Editing a nanobody against a Lysobacter DUF1579 protein

The target, a DUF1579 domain-containing protein from Lysobacter or possibly one domain of it: MSLKLILFGLAAMATASTALAVDPWTTGGLNTPANHIVGLWRTQAAVGPCGSGQTPIQIRNTLQFHAGGTLVESVPPGIPRVEGLGTWKYNPDTRQWRLHLLFDWWLPDGSYDGYSTVDRKLLMSNDGKRIAGPVRSVRYAANGSVIAELCGHAVSTRQ

The starting binder, a nanobody (VHH) of 125 residues: QVQLQESGGGLVQAGGSLRLSCAASGHTSSISGVGWFRQAPGKEREFVGAINLILDTTSYADSVKDRFTISRDNAKNTVYLEMNNLKPEDTAVYYCAAKKRPLYFLSNESDYDYWGQGTQVTVSS

The site combines target strands, which carry Val47 to Pro49, Ile57, Ile59, Trp105, Leu107, Asp113, Arg139, Ile147 and Leu150, with target loops, which carry Gln54, Gly78 to Pro80, Pro108 and Asp109. The starting binder lays CDR2 against the Gly78 loop and CDR3 mostly across the strands. Residues are numbered sequentially along each chain, not by an antibody scheme. Nothing here has been measured: the structures and all effects on binding are a model's predictions.

1. The binder's Ser32, in CDR1, only grazes the target's Pro108. What does S32E do? Prediction: a large loss, and the starting design stays the best so far. The model finds no reliable pose, so there are no new contacts to read. A long, charged side chain may be hard to fit beside this proline, but the old contact is too light to explain the result.

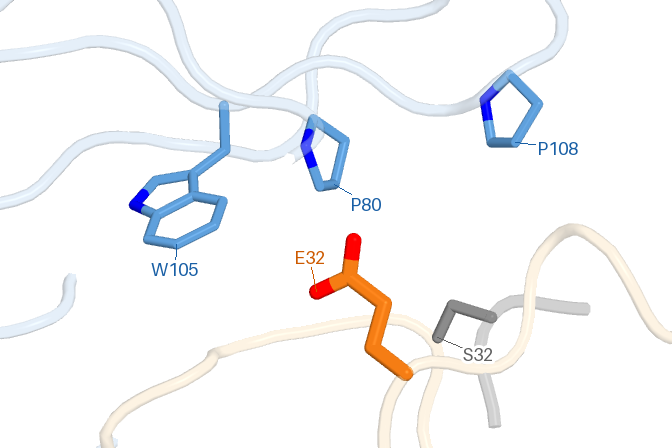
S32E near the target's Pro80, Trp105 and Pro108, with the old side chain in gray, the new one in orange and target residues in blue. Here and below, any dashes link polar atoms that lie close in one sampled model; the text follows the consensus of the predictions, so the two can differ.

2. In CDR3, the binder's Phe105 rests against the target's Val47, Gly48, Pro49, Ile57 and Leu150. How does F105V fare? Prediction: the edit is expected to hurt, and it is dropped. The complex can no longer be modelled with confidence. Valine is still hydrophobic, but it is probably too short to cover the nonpolar patch that the ring spans.

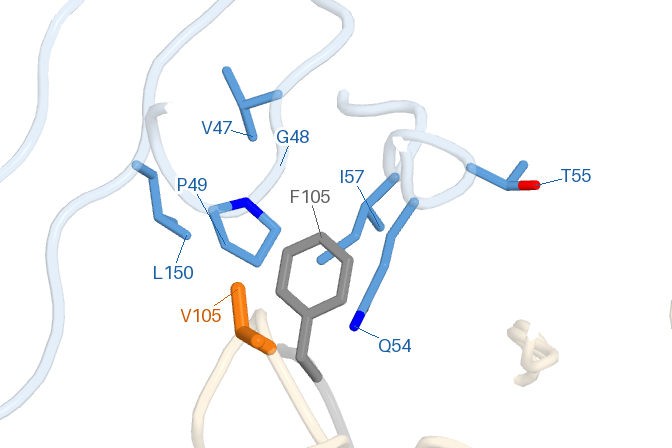
F105V with the target's Val47, Gly48, Pro49, Ile57 and Leu150.

3. The binder's Ile31, in CDR1, has only a faint contact with the target's Pro108. What follows from I31L? Prediction: essentially no change, so the starting design is retained. Leu31 brushes the same proline just as lightly. With so little of the side chain engaged, moving its branch point probably makes little difference.

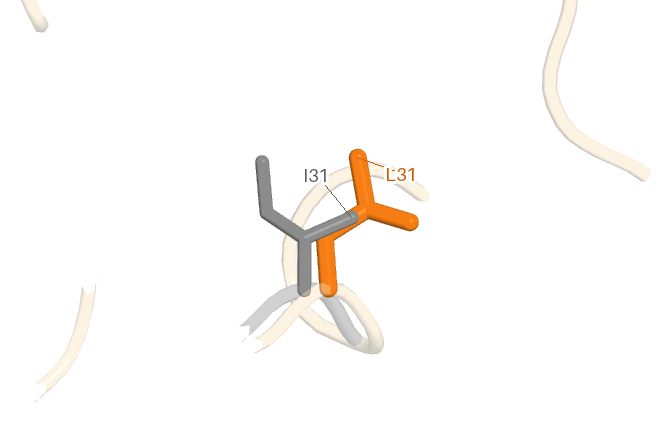
I31L, with no target residue close enough to be drawn.

4. The binder's Tyr104, in CDR3, lies against the target's Ile57, Ile59, Trp105 and Leu150. What is the effect of Y104G? Prediction: the calculation strongly disfavors it, and the tyrosine stays. No dependable pose emerges. Glycine leaves nothing to fill this hydrophobic surface, and its flexible backbone may also loosen the loop.

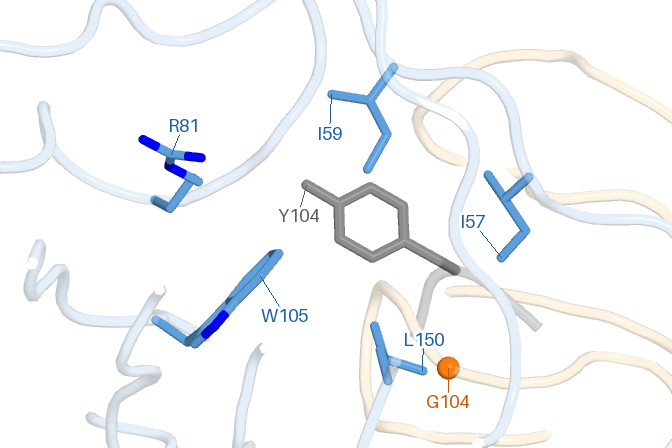
Y104G with the target's Ile57, Ile59, Trp105 and Leu150.

5. The binder's Ser29, in CDR1, skims the target's Pro108, while its Phe105 covers the patch from Val47, Gly48 and Pro49 to Ile57 and Leu150. How does S29I/F105M compare with the best design so far? Prediction: the effect is negative, and neither edit is kept. The binder's placement becomes uncertain. As with valine, the missing ring at position 105 is a plausible cause, although S29I could share the responsibility.

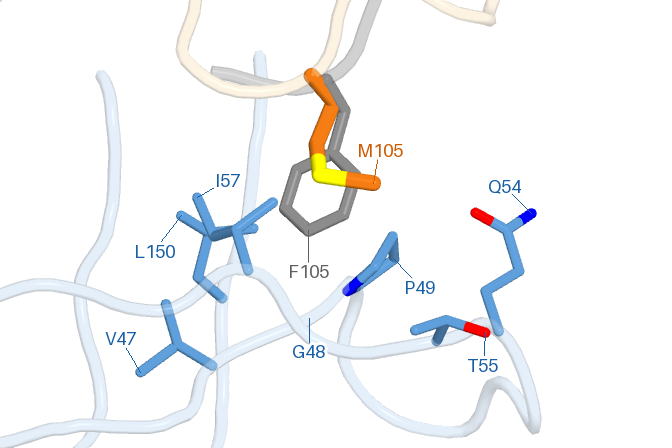
F105M with the target's Val47, Gly48, Pro49, Ile57 and Leu150.

6. The binder's Ser107, in CDR3, just reaches the target's Gln54. What does S107T do? Prediction: the effect is about neutral, and the edit is not adopted. Thr107 meets Gln54 just as weakly, and the binder's Pro102 loses contact with the target's Trp105. Threonine keeps the hydroxyl, and its extra methyl group appears to find nothing useful to touch.

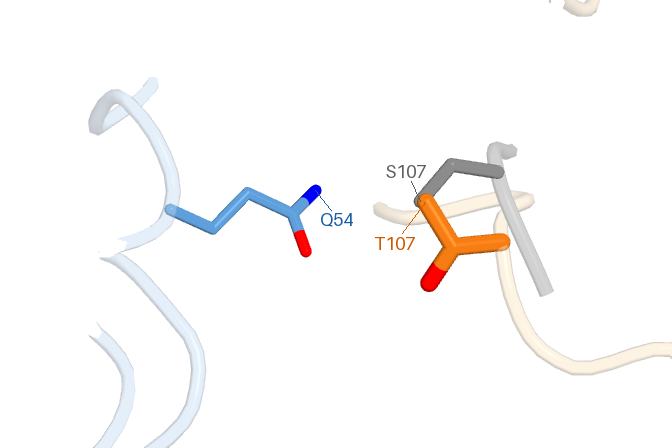
S107T beside the target's Gln54.

7. In CDR2, the binder's Ile54 sits against the target's Gly78, Ile79 and Pro80. What comes of I54W? Prediction: a gain, making this the best design so far. Trp54 keeps Ile79 and Pro80 and exchanges Gly78 for the target's Trp105, while the binder's Tyr104 slips off the target's Ile59. Aromatic faces pair well with proline rings, so the broader side chain may suit this loop better than isoleucine.

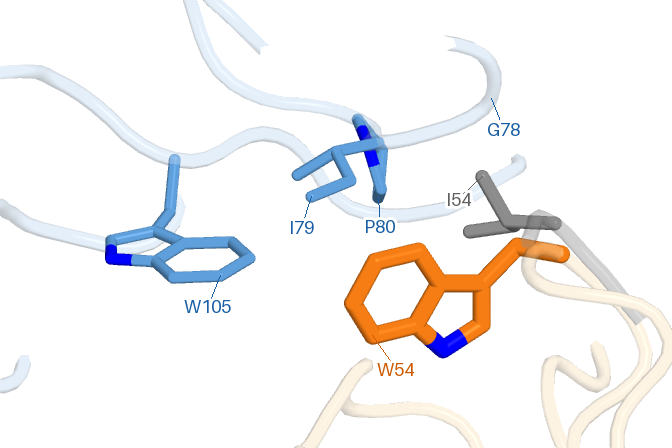
I54W with the target's Gly78, Ile79, Pro80 and Trp105.

8. The binder's Pro102, in CDR3, touches the target's Pro80 and Trp105 and makes a backbone hydrogen bond to its Arg139. What happens when P102F is added to I54W? Prediction: the edit is expected to help, and it is carried forward. Phe102 preserves those interactions and also reaches the target's Ile79. Its neighbours adjust: the binder's Trp54 moves from the target's Ile79 and Trp105 to Pro108, and the binder's Tyr104 trades Trp105 for Ile59. The phenyl ring probably fills this nonpolar space more completely than proline does.

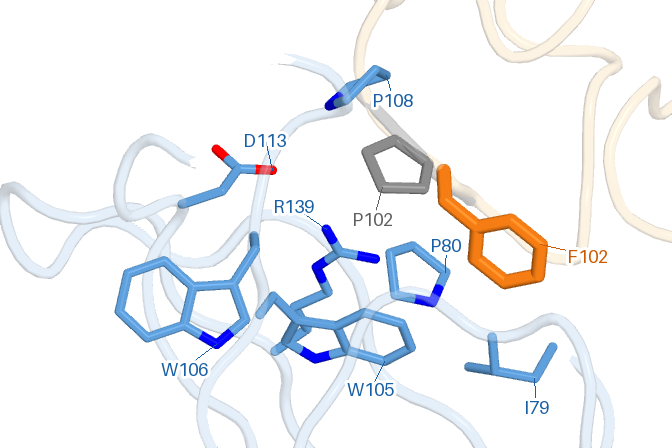
P102F with the target's Ile79, Pro80, Trp105 and Arg139.

9. The binder's Phe102 now nestles against the target's Ile79, Pro80 and Trp105, with its backbone bonded to Arg139. How does F102E fare? Prediction: the effect is strongly negative, so phenylalanine remains. The model cannot settle on a pose. Although the target's Arg139 is positive, its bond is to the backbone here, and the side chain faces nonpolar residues. Burying a carboxylate among them is likely to be costly.

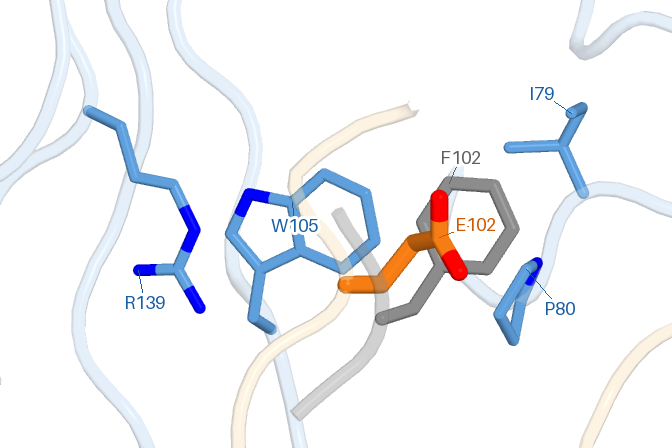
F102E with the target's Ile79, Pro80, Trp105 and Arg139.

10. The binder's Ser30, in CDR1, lightly brushes the target's Pro108, and its Trp54 leans on Pro80 and Pro108. What is the effect of S30D/W54Y? Prediction: the calculation favors the pair, and both edits join the best design so far. Tyr54 lies against the target's Gly78 and Pro80, while Asp30 comes close to the target's Asp109. Like charges repel, so that contact does not explain the result. A better fit of the smaller ring is plausible, but this design cannot separate the edits.

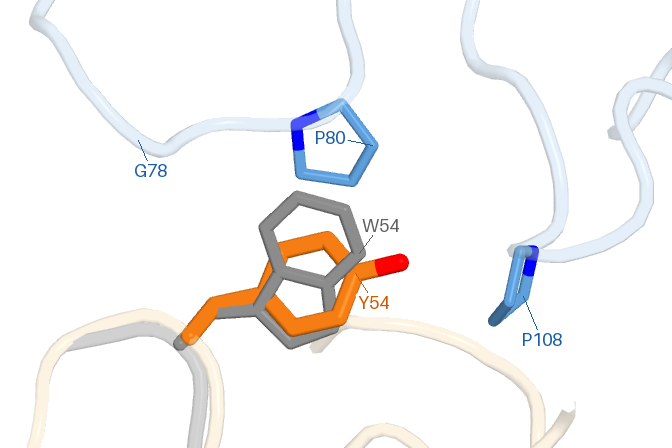
W54Y with the target's Gly78, Pro80 and Pro108.

11. At this stage the binder's Tyr104 contacts the target's Ile57, Ile59 and Ile79. What does Y104R do? Prediction: a large loss, and the edit is discarded. Arg104 still meets Ile57 and Ile59 but no longer Ile79. Its hydrocarbon stem can lie along isoleucines, yet its charged tip probably goes uncompensated there. A side chain can keep much of its contact and still have unsuitable chemistry.

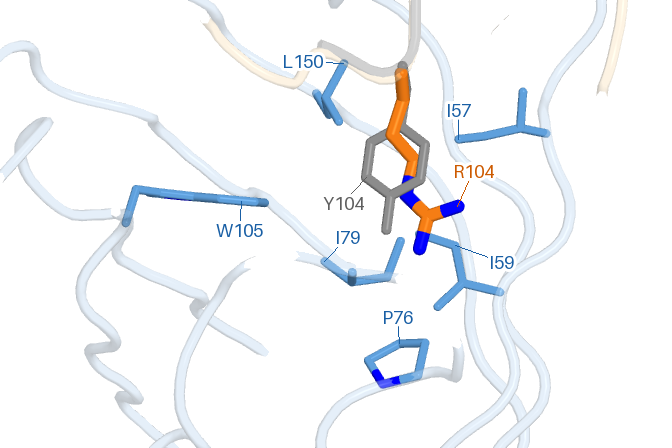
Y104R with the target's Ile57, Ile59 and Ile79.

12. In CDR3, the binder's Lys100 makes only glancing contact with the target's Leu107 and Pro108, as its Ser107 does with the target's Gln54. What comes of K100R/S107D? Prediction: the effect is positive, and this becomes the best design so far. Arg100 settles against the target's Leu107 and forms a salt bridge with Asp109, while the binder's Asp107 makes a hydrogen bond to Gln54. Both edits replace a marginal contact with a specific polar one, and either or both may account for the gain.

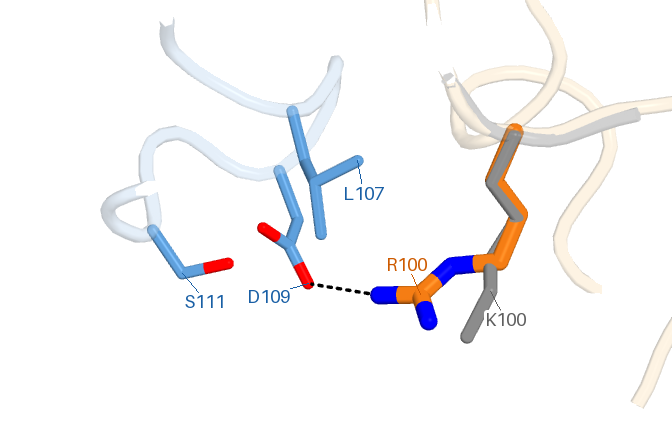
K100R with the target's Leu107, Asp109 and Ser111.

13. The binder's Asp30 sits near the target's Asp109, and its Tyr54 now touches Gly78, Pro80 and Pro108. How does D30S/Y54W, which restores two earlier residues, compare? Prediction: it is expected to hurt, and neither edit is kept. Ser30 returns to grazing Pro108, and Trp54 touches the same target residues as the tyrosine. The contacts do not explain the loss, and removing the like-charge pairing is evidently not enough to prevent it.

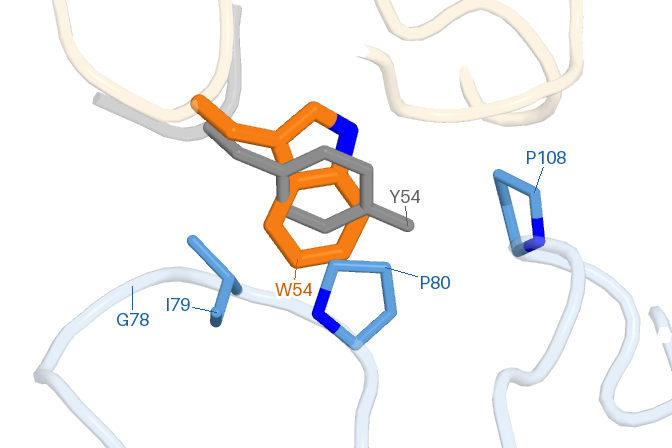
Y54W with the target's Gly78, Ile79, Pro80 and Pro108.

14. The binder's Tyr54 again starts against the target's Gly78, Pro80 and Pro108. What does Y54W do alone, with the binder's Asp30 left in place? Prediction: a loss, so tyrosine stays. Trp54 holds the two prolines but leaves Gly78. Since tryptophan keeps that glycine in design 13, which also loses, ring size or the missing hydroxyl is a likelier reason. This isolates a predicted preference for tyrosine in the current design, and leaves the value of Asp30 unresolved.

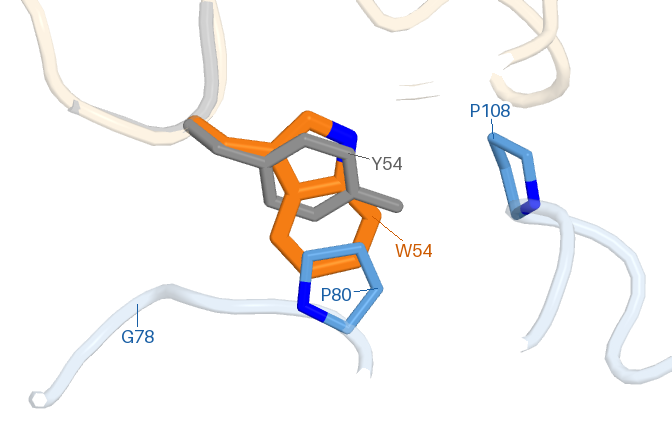
Y54W with the target's Gly78, Pro80 and Pro108.

15. The binder's Tyr54 spans the target's Gly78, Pro80 and Pro108, and its Phe102 touches Ile79, Pro80 and Trp105 while bonding to Arg139 through the backbone. What is the effect of Y54F/F102L? Prediction: the pair is strongly disfavored by the calculation and is set aside. Phe54 retains only Pro108, and Leu102 gives up Ile79 while keeping its other interactions. The binder's Tyr104 also shifts from the target's Ile59 to Trp105. Thinner coverage of the target's Gly78 to Pro80 loop is a likely cause, but neither edit can be singled out.

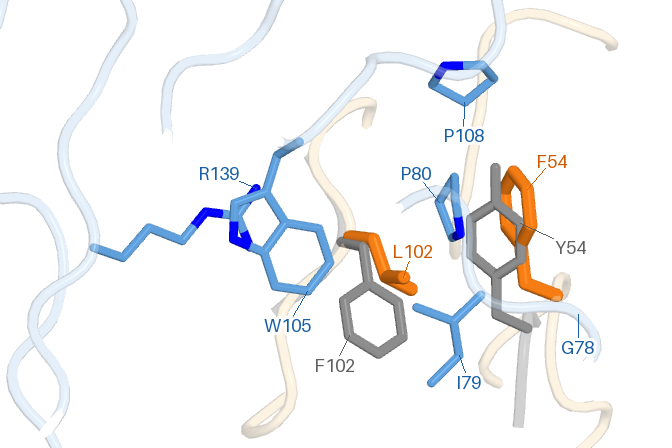
Y54F/F102L with the target's Gly78, Ile79, Pro80, Trp105, Pro108 and Arg139.

16. In the best design so far, the binder's Tyr104 rests on the target's Ile57 and Ile59. How does Y104L fare? Prediction: the effect is negative, and the edit is not taken up. Leu104 reaches only Ile57. The loss is milder than those predicted for glycine and arginine in earlier designs, which suggests that hydrophobic bulk does part of the job and a long, uncharged aromatic side chain does it better.

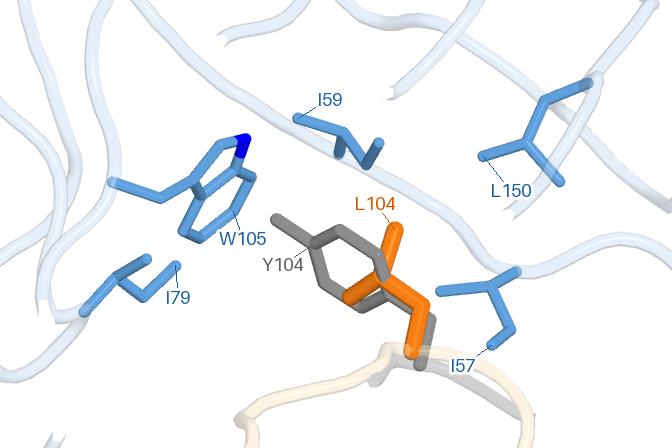
Y104L with the target's Ile57, Ile59, Ile79, Trp105 and Leu150.

The best design overall is design 12, which carries S30D/I54Y/K100R/P102F/S107D. It shows a large predicted gain over the start, and its interface is modelled with confidence.

Its sequence: QVQLQESGGGLVQAGGSLRLSCAASGHTSDISGVGWFRQAPGKEREFVGAINLYLDTTSYADSVKDRFTISRDNAKNTVYLEMNNLKPEDTAVYYCAAKRRFLYFLDNESDYDYWGQGTQVTVSS

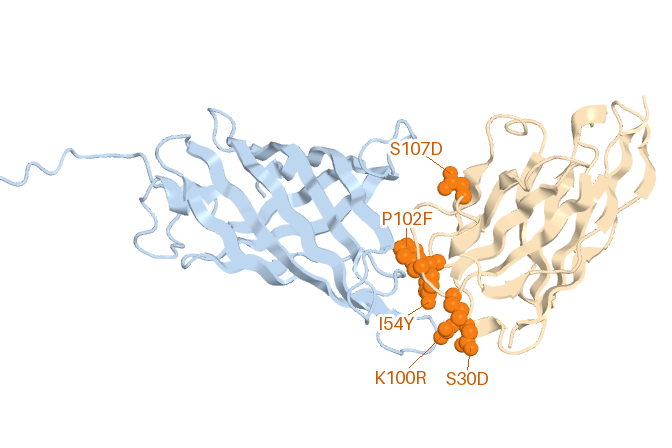
The whole final complex, with the target in pale blue, the binder in pale orange and the side chains that differ from the start as orange spheres.

For this target, the predictions favor a binder that covers the nonpolar surface with aromatic rings. In CDR3, that means Phe102 against the target's Ile79, Pro80 and Trp105, Tyr104 against Ile57 and Ile59, and Phe105 against Gly48, Pro49, Ile57 and Leu150. In CDR2, they favor tyrosine at position 54, facing the target's Gly78, Pro80 and Pro108, with tryptophan ahead of the original isoleucine.

Around these rings, the predictions favor polar residues with partners. The binder's Arg100 and Asp107, tested only together, pair with the target's Asp109 and Gln54. The binder's Arg101 keeps its salt bridge to the target's Asp113, and its Leu55 and Leu103 rest on Ile79 and Arg139, though none of these three is varied. The binder's Asp30 is carried along without evidence that it helps by itself, and the conservative edits I31L and S107T make little predicted difference.

The predictions argue against glutamate at binder positions 32 and 102, arginine at 104, and smaller, nonaromatic side chains at 104 and 105.